# Substitutions in a minibinder against a CSD domain-containing protein

The starting design is a helical minibinder of 92 residues with no well-defined position on its target, a cold-shock domain (CSD)-containing protein. All structures and binding effects here are computed rather than measured, with each outcome predicted from a modelled interface.

Target sequence, possibly one domain of the protein: MRLGTVKSYDPQSGHGHITPSDGGRELNVFAHGVLDEIHPNSIVQFDIEFTKQGVEAVQVKLLSS

Starting design: SPAVDRLTRQVEALRKFVEELKGMPNPSLKDLLRAFRMAEDGRDKLRQIVAARRANGDDDKATKKKLRRFRKYLADASDWLEDAISEFLANN

This is the structural model for those sequences.
Amino acid sequence: MRLGTVKSYDPQSGHGHITPSDGGRELNVFAHGVLDEIHPNSIVQFDIEFTKQGVEAVQVKLLSS
Amino acid sequence: SPAVDRLTRQVEALRKFVEELKGMPNPSLKDLLRAFRMAEDGRDKLRQIVAARRANGDDDKATKKKLRRFRKYLADASDWLEDAISEFLANN
Repeated sequence: MRLGTVKSYDPQSGHGHITPSDGGRELNVFAHGVLDEIHPNSIVQFDIEFTKQGVEAVQVKLLSS
Repeated sequence: SPAVDRLTRQVEALRKFVEELKGMPNPSLKDLLRAFRMAEDGRDKLRQIVAARRANGDDDKATKKKLRRFRKYLADASDWLEDAISEFLANN
């Protein structure tokens, strides 16, 4: 389980980015990996999953908006 | 510099809050997340100050040293808060 801040999220495309709290690179997040309604600057917990296209954030849960 | 002065006050306030949280046997998630947001905002402000100083050619040694201490403290505070939040969530 990791913490991060939502940098962007477009609910129409279902695509966004999360900045991990450890200072790592931005992670893609997609609608299928989001469990709560999220917005820019939301604090979230998430897991990392490897896909064919790379690493993405999954199991994204809102902690604070 | 107003921005450096504002960051200094924010870091001082965060340091006091984090020390208070470390002294609590059971800090609330709300307080931990508030401190975490303060730390992340401080890191963003620090990045903006460093970028502005580079653009203006500011190379004042005393300010540079102060900003390095802030960067280390903010990183350490964020690490502690992430661990504390993770521990809270694992127990609930």

Each design is made from, and compared with, the best one so far, called the reference. Target residues are always identified as such, and all others belong to the binder.

## Design 1: R43Q

R43Q, in helix 2, lowers predicted affinity. Glutamine is shorter than arginine and uncharged, but neither this design nor the starting one docks reliably, so contacts cannot explain the loss.

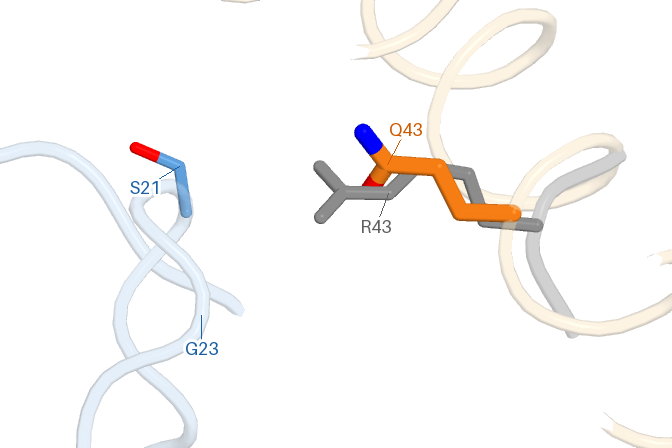
R43Q is shown with the old side chain in gray, the new one in orange, and target S21 and G23 in blue. Here and below, any dashes link polar atoms that lie close in one sampled model; a bond that most other predictions lack is treated as absent in the text.

## Design 2: R43N

With R43N, predicted affinity is again lower. The still shorter amide leaves the binder's placement uncertain. Both results suggest that arginine's length or charge is useful here.

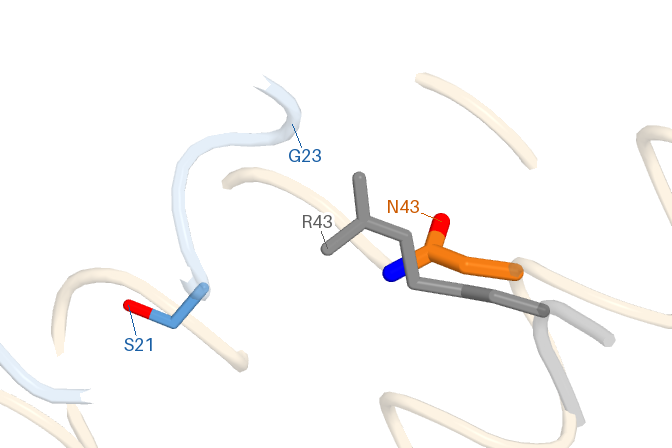
R43N is shown with target S21 and G23.

## Design 3: F36D

The modelled interface deteriorates with F36D, also in helix 2. A small carboxylate replaces an aromatic ring and would be costly to bury, although without a dependable pose this explanation is tentative.

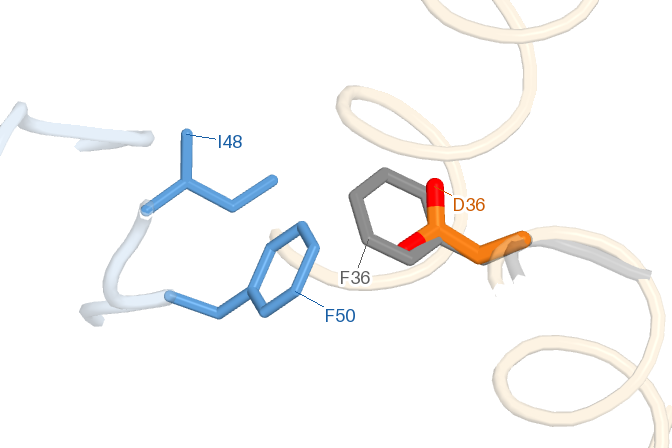
F36D appears with target I48 and F50, the old binder overlaid on the new pose.

## Design 4: E12D/R43Q

E12D/R43Q gives lower predicted affinity than the starting design, which remains the reference. E12D shortens an acidic side chain in helix 1, and the binder still finds no settled position. Since R43Q is unfavorable alone, the effect of E12D is unclear.

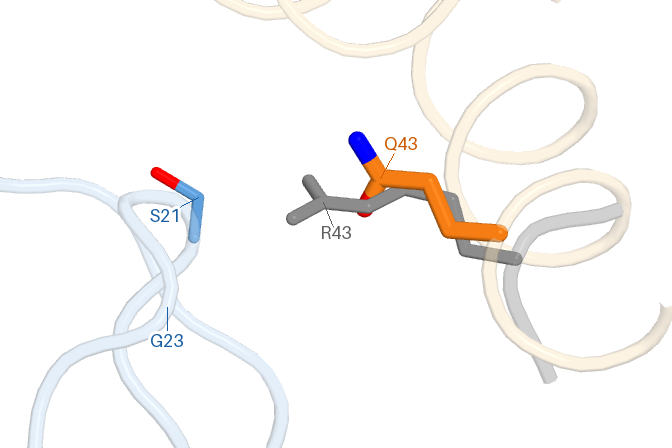
The R43Q substitution of this pair is drawn with target S21 and G23.

## Design 5: E40Q/S86Q

E40Q/S86Q gives higher predicted affinity, and the binder now takes a defined position. In helix 3, Q86 hydrogen-bonds to the backbone of target M1 and to target Q45, and lies against target L3. In helix 2, Q40 drops a negative charge and only grazes target T5 and S21. The contacts point toward Q86, but this design cannot separate the two substitutions. Both are carried forward in the new reference.

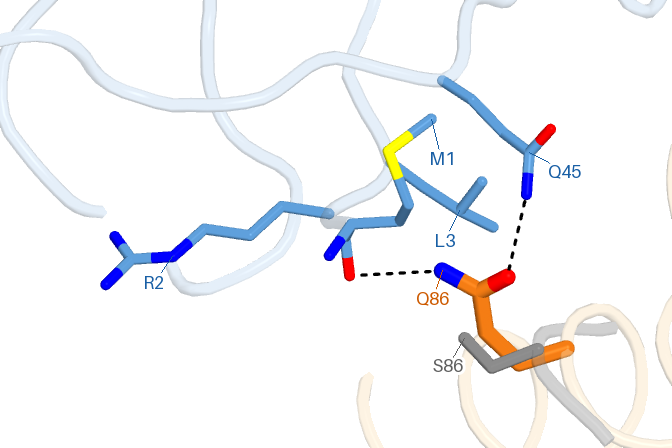
S86Q is shown with target M1, R2, L3 and Q45.

## Design 6: Q86S

The reversion Q86S makes the modelled interface deteriorate. Serine keeps only a faint contact with target M1, losing both hydrogen bonds and the packing against target L3. E82 also loses its hydrogen bond to the target L3 backbone. Because Q40 is unchanged, this isolates a contribution from Q86, probably through its longer reach, and glutamine is retained.

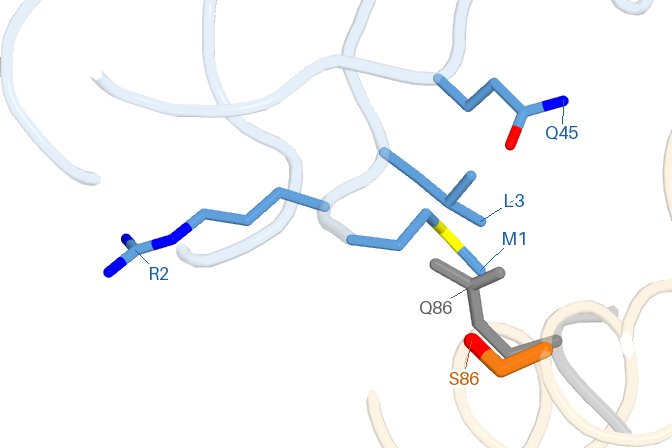
Q86S is shown with target M1, R2, L3 and Q45.

## Design 7: R37Y/R47H/S78K

Predicted affinity is much lower with R37Y/R47H/S78K. In helix 2 of the reference, R37 hydrogen-bonds to the target N41 backbone and target S64 and rests against target I43, while R47 has no lasting contact. S78, in helix 3, brushes target S21. The new design has no reliable placement. Lost arginine contacts or crowding by tyrosine or lysine could be responsible.

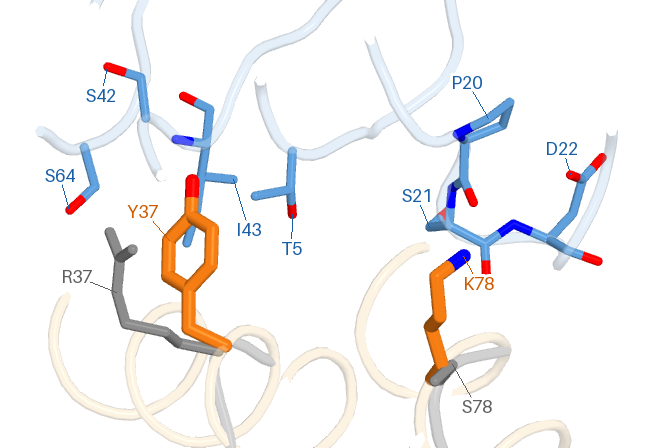
R37Y and S78K are overlaid on the earlier pose, with target T5, P20, S21, D22, S42, I43 and S64.

## Design 8: R37A/Q40Y/R47A

The modelled interface improves with R37A/Q40Y/R47A, all in helix 2. Y40 packs against the target strand residues T5 and T19, where glutamine made little contact. A37 gives up the arginine's hydrogen bonds and scarcely reaches target I43, and position 47 still has no stable partner. Elsewhere, E82 gains a salt bridge to target R2 and packing against target S21, while Q86 loses its bond to target Q45.

An aromatic ring covering the threonines plausibly offsets the lost bonds, though no substitution is tested alone. This design becomes the reference.

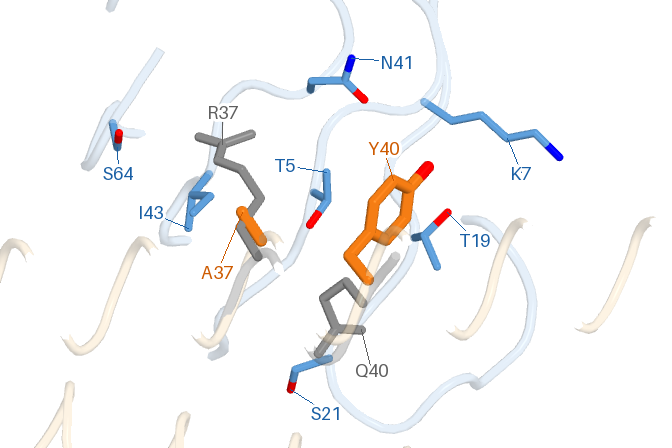
Q40Y and R37A are shown with target T5, K7, T19, S21, N41, I43 and S64.

## Design 9: F36M/S78Q/I85L

F36M/S78Q/I85L sharply lowers predicted affinity. In the reference, F36 sits against target L3, S21 and I43, I85 also meets target L3, and S78 lightly contacts target S21. The defined pose is lost even though methionine and leucine are hydrophobic. Side-chain shape may therefore matter on this patch, but the larger glutamine at 78 could also be the cause.

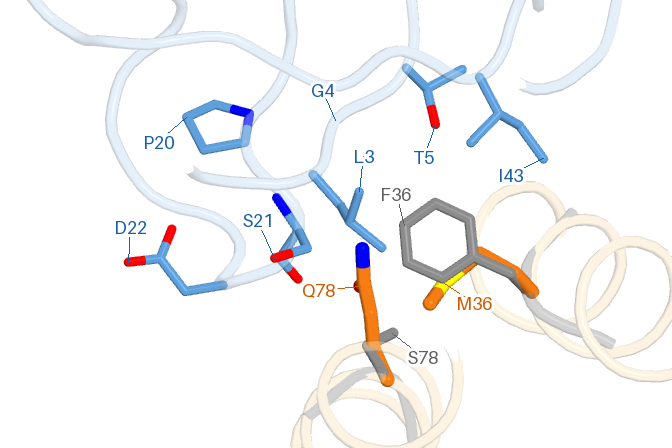
F36M and S78Q are overlaid on the earlier pose, with target L3, G4, T5, P20, S21, D22 and I43.

## Design 10: A37T/S78R/Q86N

With A37T/S78R/Q86N, the modelled interface deteriorates greatly, and the binder's position becomes uncertain. A37 and S78 only skim target I43 and S21, respectively, and larger residues may not fit there. Asparagine keeps the amide of Q86 but may be too short to reach the target M1 backbone while lying along target L3.

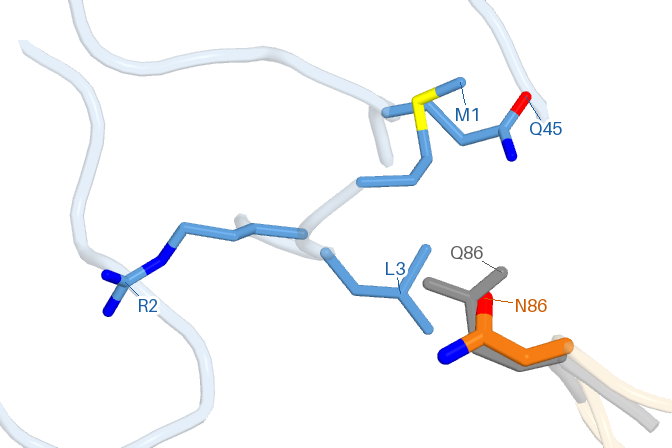
Q86N is shown with target M1, R2, L3 and Q45.

## Design 11: S78R/E82N/I85Y

Predicted affinity is far lower for S78R/E82N/I85Y, along one face of helix 3. In the reference, E82 pairs with target R2, hydrogen-bonds to the target L3 backbone and target S21, and packs against both. Asparagine removes its charge, while R78 and Y85 add bulk where their predecessors meet target S21 and L3. Any of these might explain why no dependable pose remains.

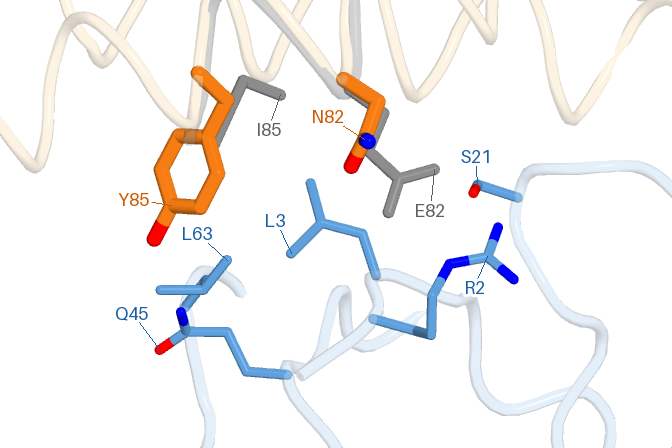
E82N and I85Y are overlaid on the earlier pose, with target R2, L3, S21, Q45 and L63.

## Design 12: R43Y/D79L/E82H

R43Y/D79L/E82H causes a large deterioration of the modelled interface, leaving the binder without a clear placement. It replaces the arginine that hydrogen-bonds to the target S21 backbone, an aspartate in marginal contact with target D22, and the glutamate that engages target R2, L3 and S21. Histidine is probably a poor stand-in for that carboxylate, but its effect is not isolated.

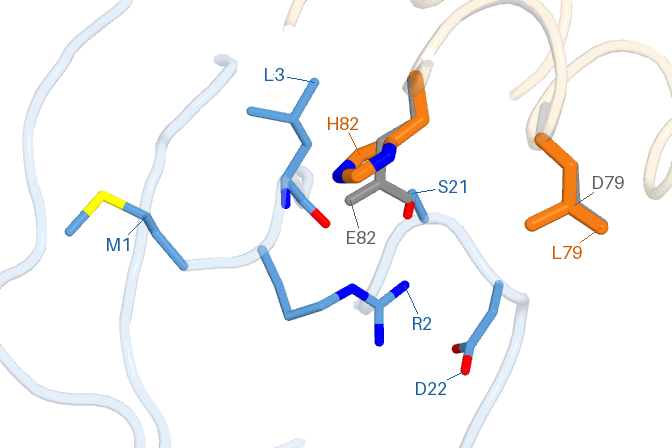
E82H and D79L are overlaid on the earlier pose, with target M1, R2, L3, S21 and D22.

## Design 13: D79Y/Q86Y

D79Y/Q86Y has much lower predicted affinity than the reference. Y79, like the aspartate, hardly contacts target D22. Y86 packs against target M1, R2 and L3 and hydrogen-bonds to their backbones, a broader engagement than glutamine makes. Meanwhile, E82 loses its salt bridge to target R2 and its packing against target S21. A ring may shift helix 3, but the contacts do not clearly account for so large a loss.

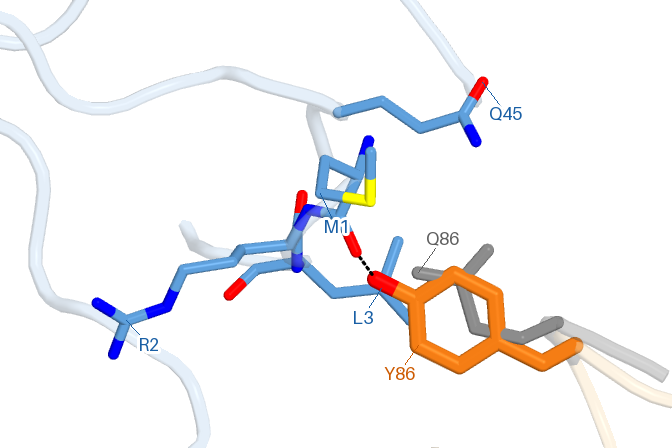
Q86Y is shown with target M1, R2, L3 and Q45.

## Design 14: F36M/R43H

The modelled interface deteriorates markedly with F36M/R43H, and docking is no longer reliable. Flexible methionine replaces the ring resting on target L3, S21 and I43, and histidine may fall short of the target S21 backbone that arginine reaches. Both designs containing F36M fare badly, although neither tests it alone.

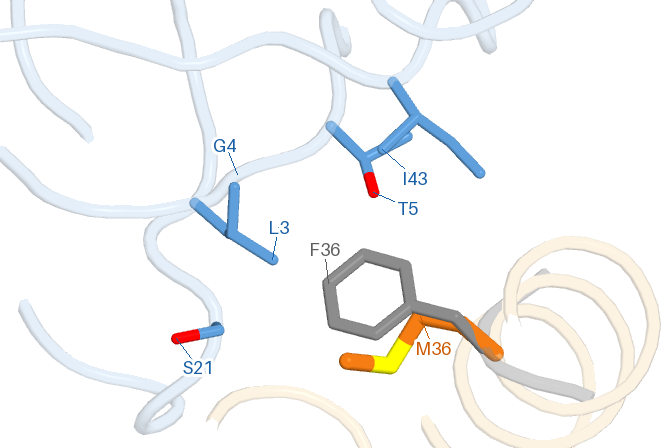
F36M is overlaid on the earlier pose, with target L3, G4, T5, S21 and I43.

## Design 15: E82I/I85F/Q86L

For E82I/I85F/Q86L, predicted affinity is far lower and the pose is unresolved. Isoleucine and leucine side chains cannot form the hydrogen bonds that E82 and Q86 make to the backbone of target L3 and M1, and phenylalanine enlarges a residue already touching target L3. A wholly hydrophobic patch probably suits these exposed backbone groups poorly.

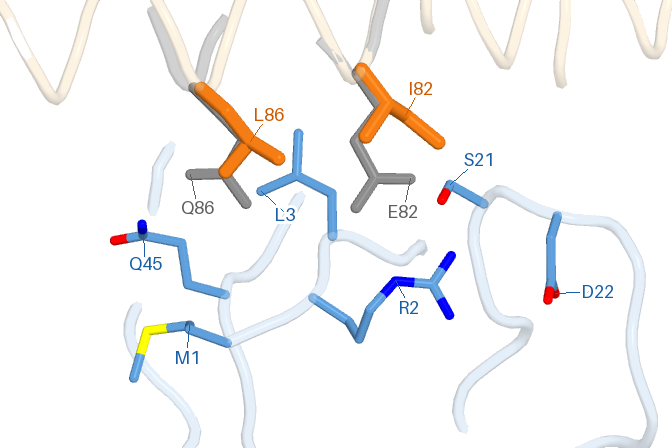
E82I and Q86L are overlaid on the earlier pose, with target M1, R2, L3, S21, D22 and Q45.

## Design 16: F36R/D79N

F36R/D79N lowers predicted affinity greatly, and the binder loses its defined position. Arginine brings a charge to where phenylalanine meets the hydrophobic target residues L3 and I43. This seems a likelier cause than neutralizing D79, which only brushes target D22, though the two effects are not separated.

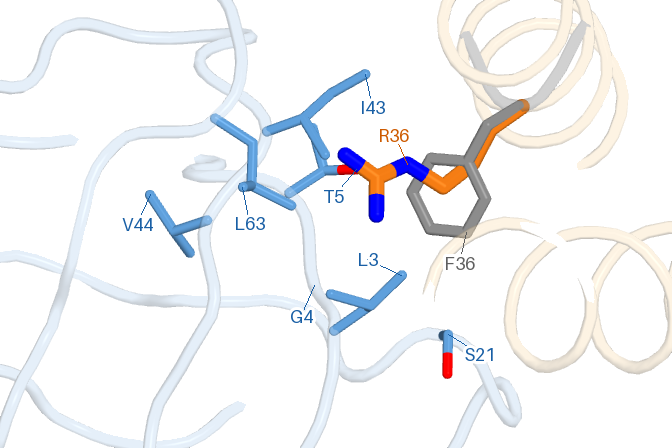
F36R is overlaid on the earlier pose, with target L3, G4, T5, S21, I43, V44 and L63.

## Design 17: E82D

Predicted affinity is higher with E82D, which becomes the reference. Aspartate keeps the hydrogen bonds to the target L3 backbone and target S21, and the packing against both, but loses the salt bridge to target R2. S78 now sits snugly against target S21. The shorter carboxylate may let helix 3 settle closer, and the salt bridge appears dispensable.

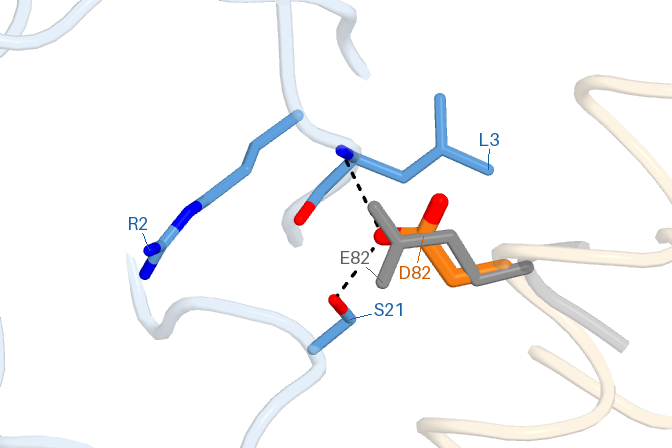
E82D is shown with target R2, L3 and S21.

## R37A/E40Y/R47A/E82D/S86Q and what the target favors

Design 17 is the best overall, with a confidently modelled interface and much higher predicted affinity than the starting design.

Final sequence: SPAVDRLTRQVEALRKFVEELKGMPNPSLKDLLRAFAMAYDGRDKLAQIVAARRANGDDDKATKKKLRRFRKYLADASDWLDDAIQEFLANN

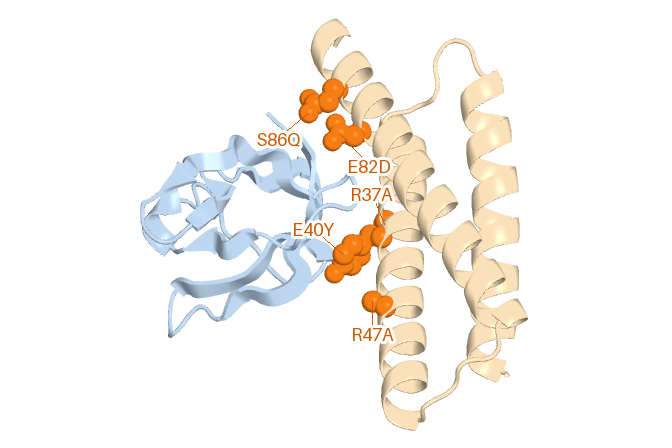
The whole final complex shows the target in pale blue and the binder in pale orange, with side chains that differ from the start as orange spheres.

The predictions favor a hydrophobic center, formed by helices 2 and 3, against the target's strands. F36 covers target L3, G4, S21 and I43, and I85 adjoins target L3. L33 meets target I43 and L63, and L89 also meets target L63. Alongside them, the aromatic Y40 lies over target T5 and T19.

Around this center, the predictions favor polar side chains of a length suited to the target's backbone: aspartate at 82 for target L3, glutamine at 86 for target M1, and arginine at 43, which now bonds to target P20. D44 adds a salt bridge to target K7. Alanine is tolerated at 37 and 47, and a small serine fits at 78.

They disfavor charge at 36, shorter neutral residues at 43 and serine at 86. Designs that enlarge 78, replace I85, remove the carboxylate at 82 or put tyrosine at 86 also fare poorly, though always alongside other substitutions. Extra contacts alone do not ensure higher predicted affinity, which seems to depend on polar groups reaching the backbone while the neighboring packing stays intact.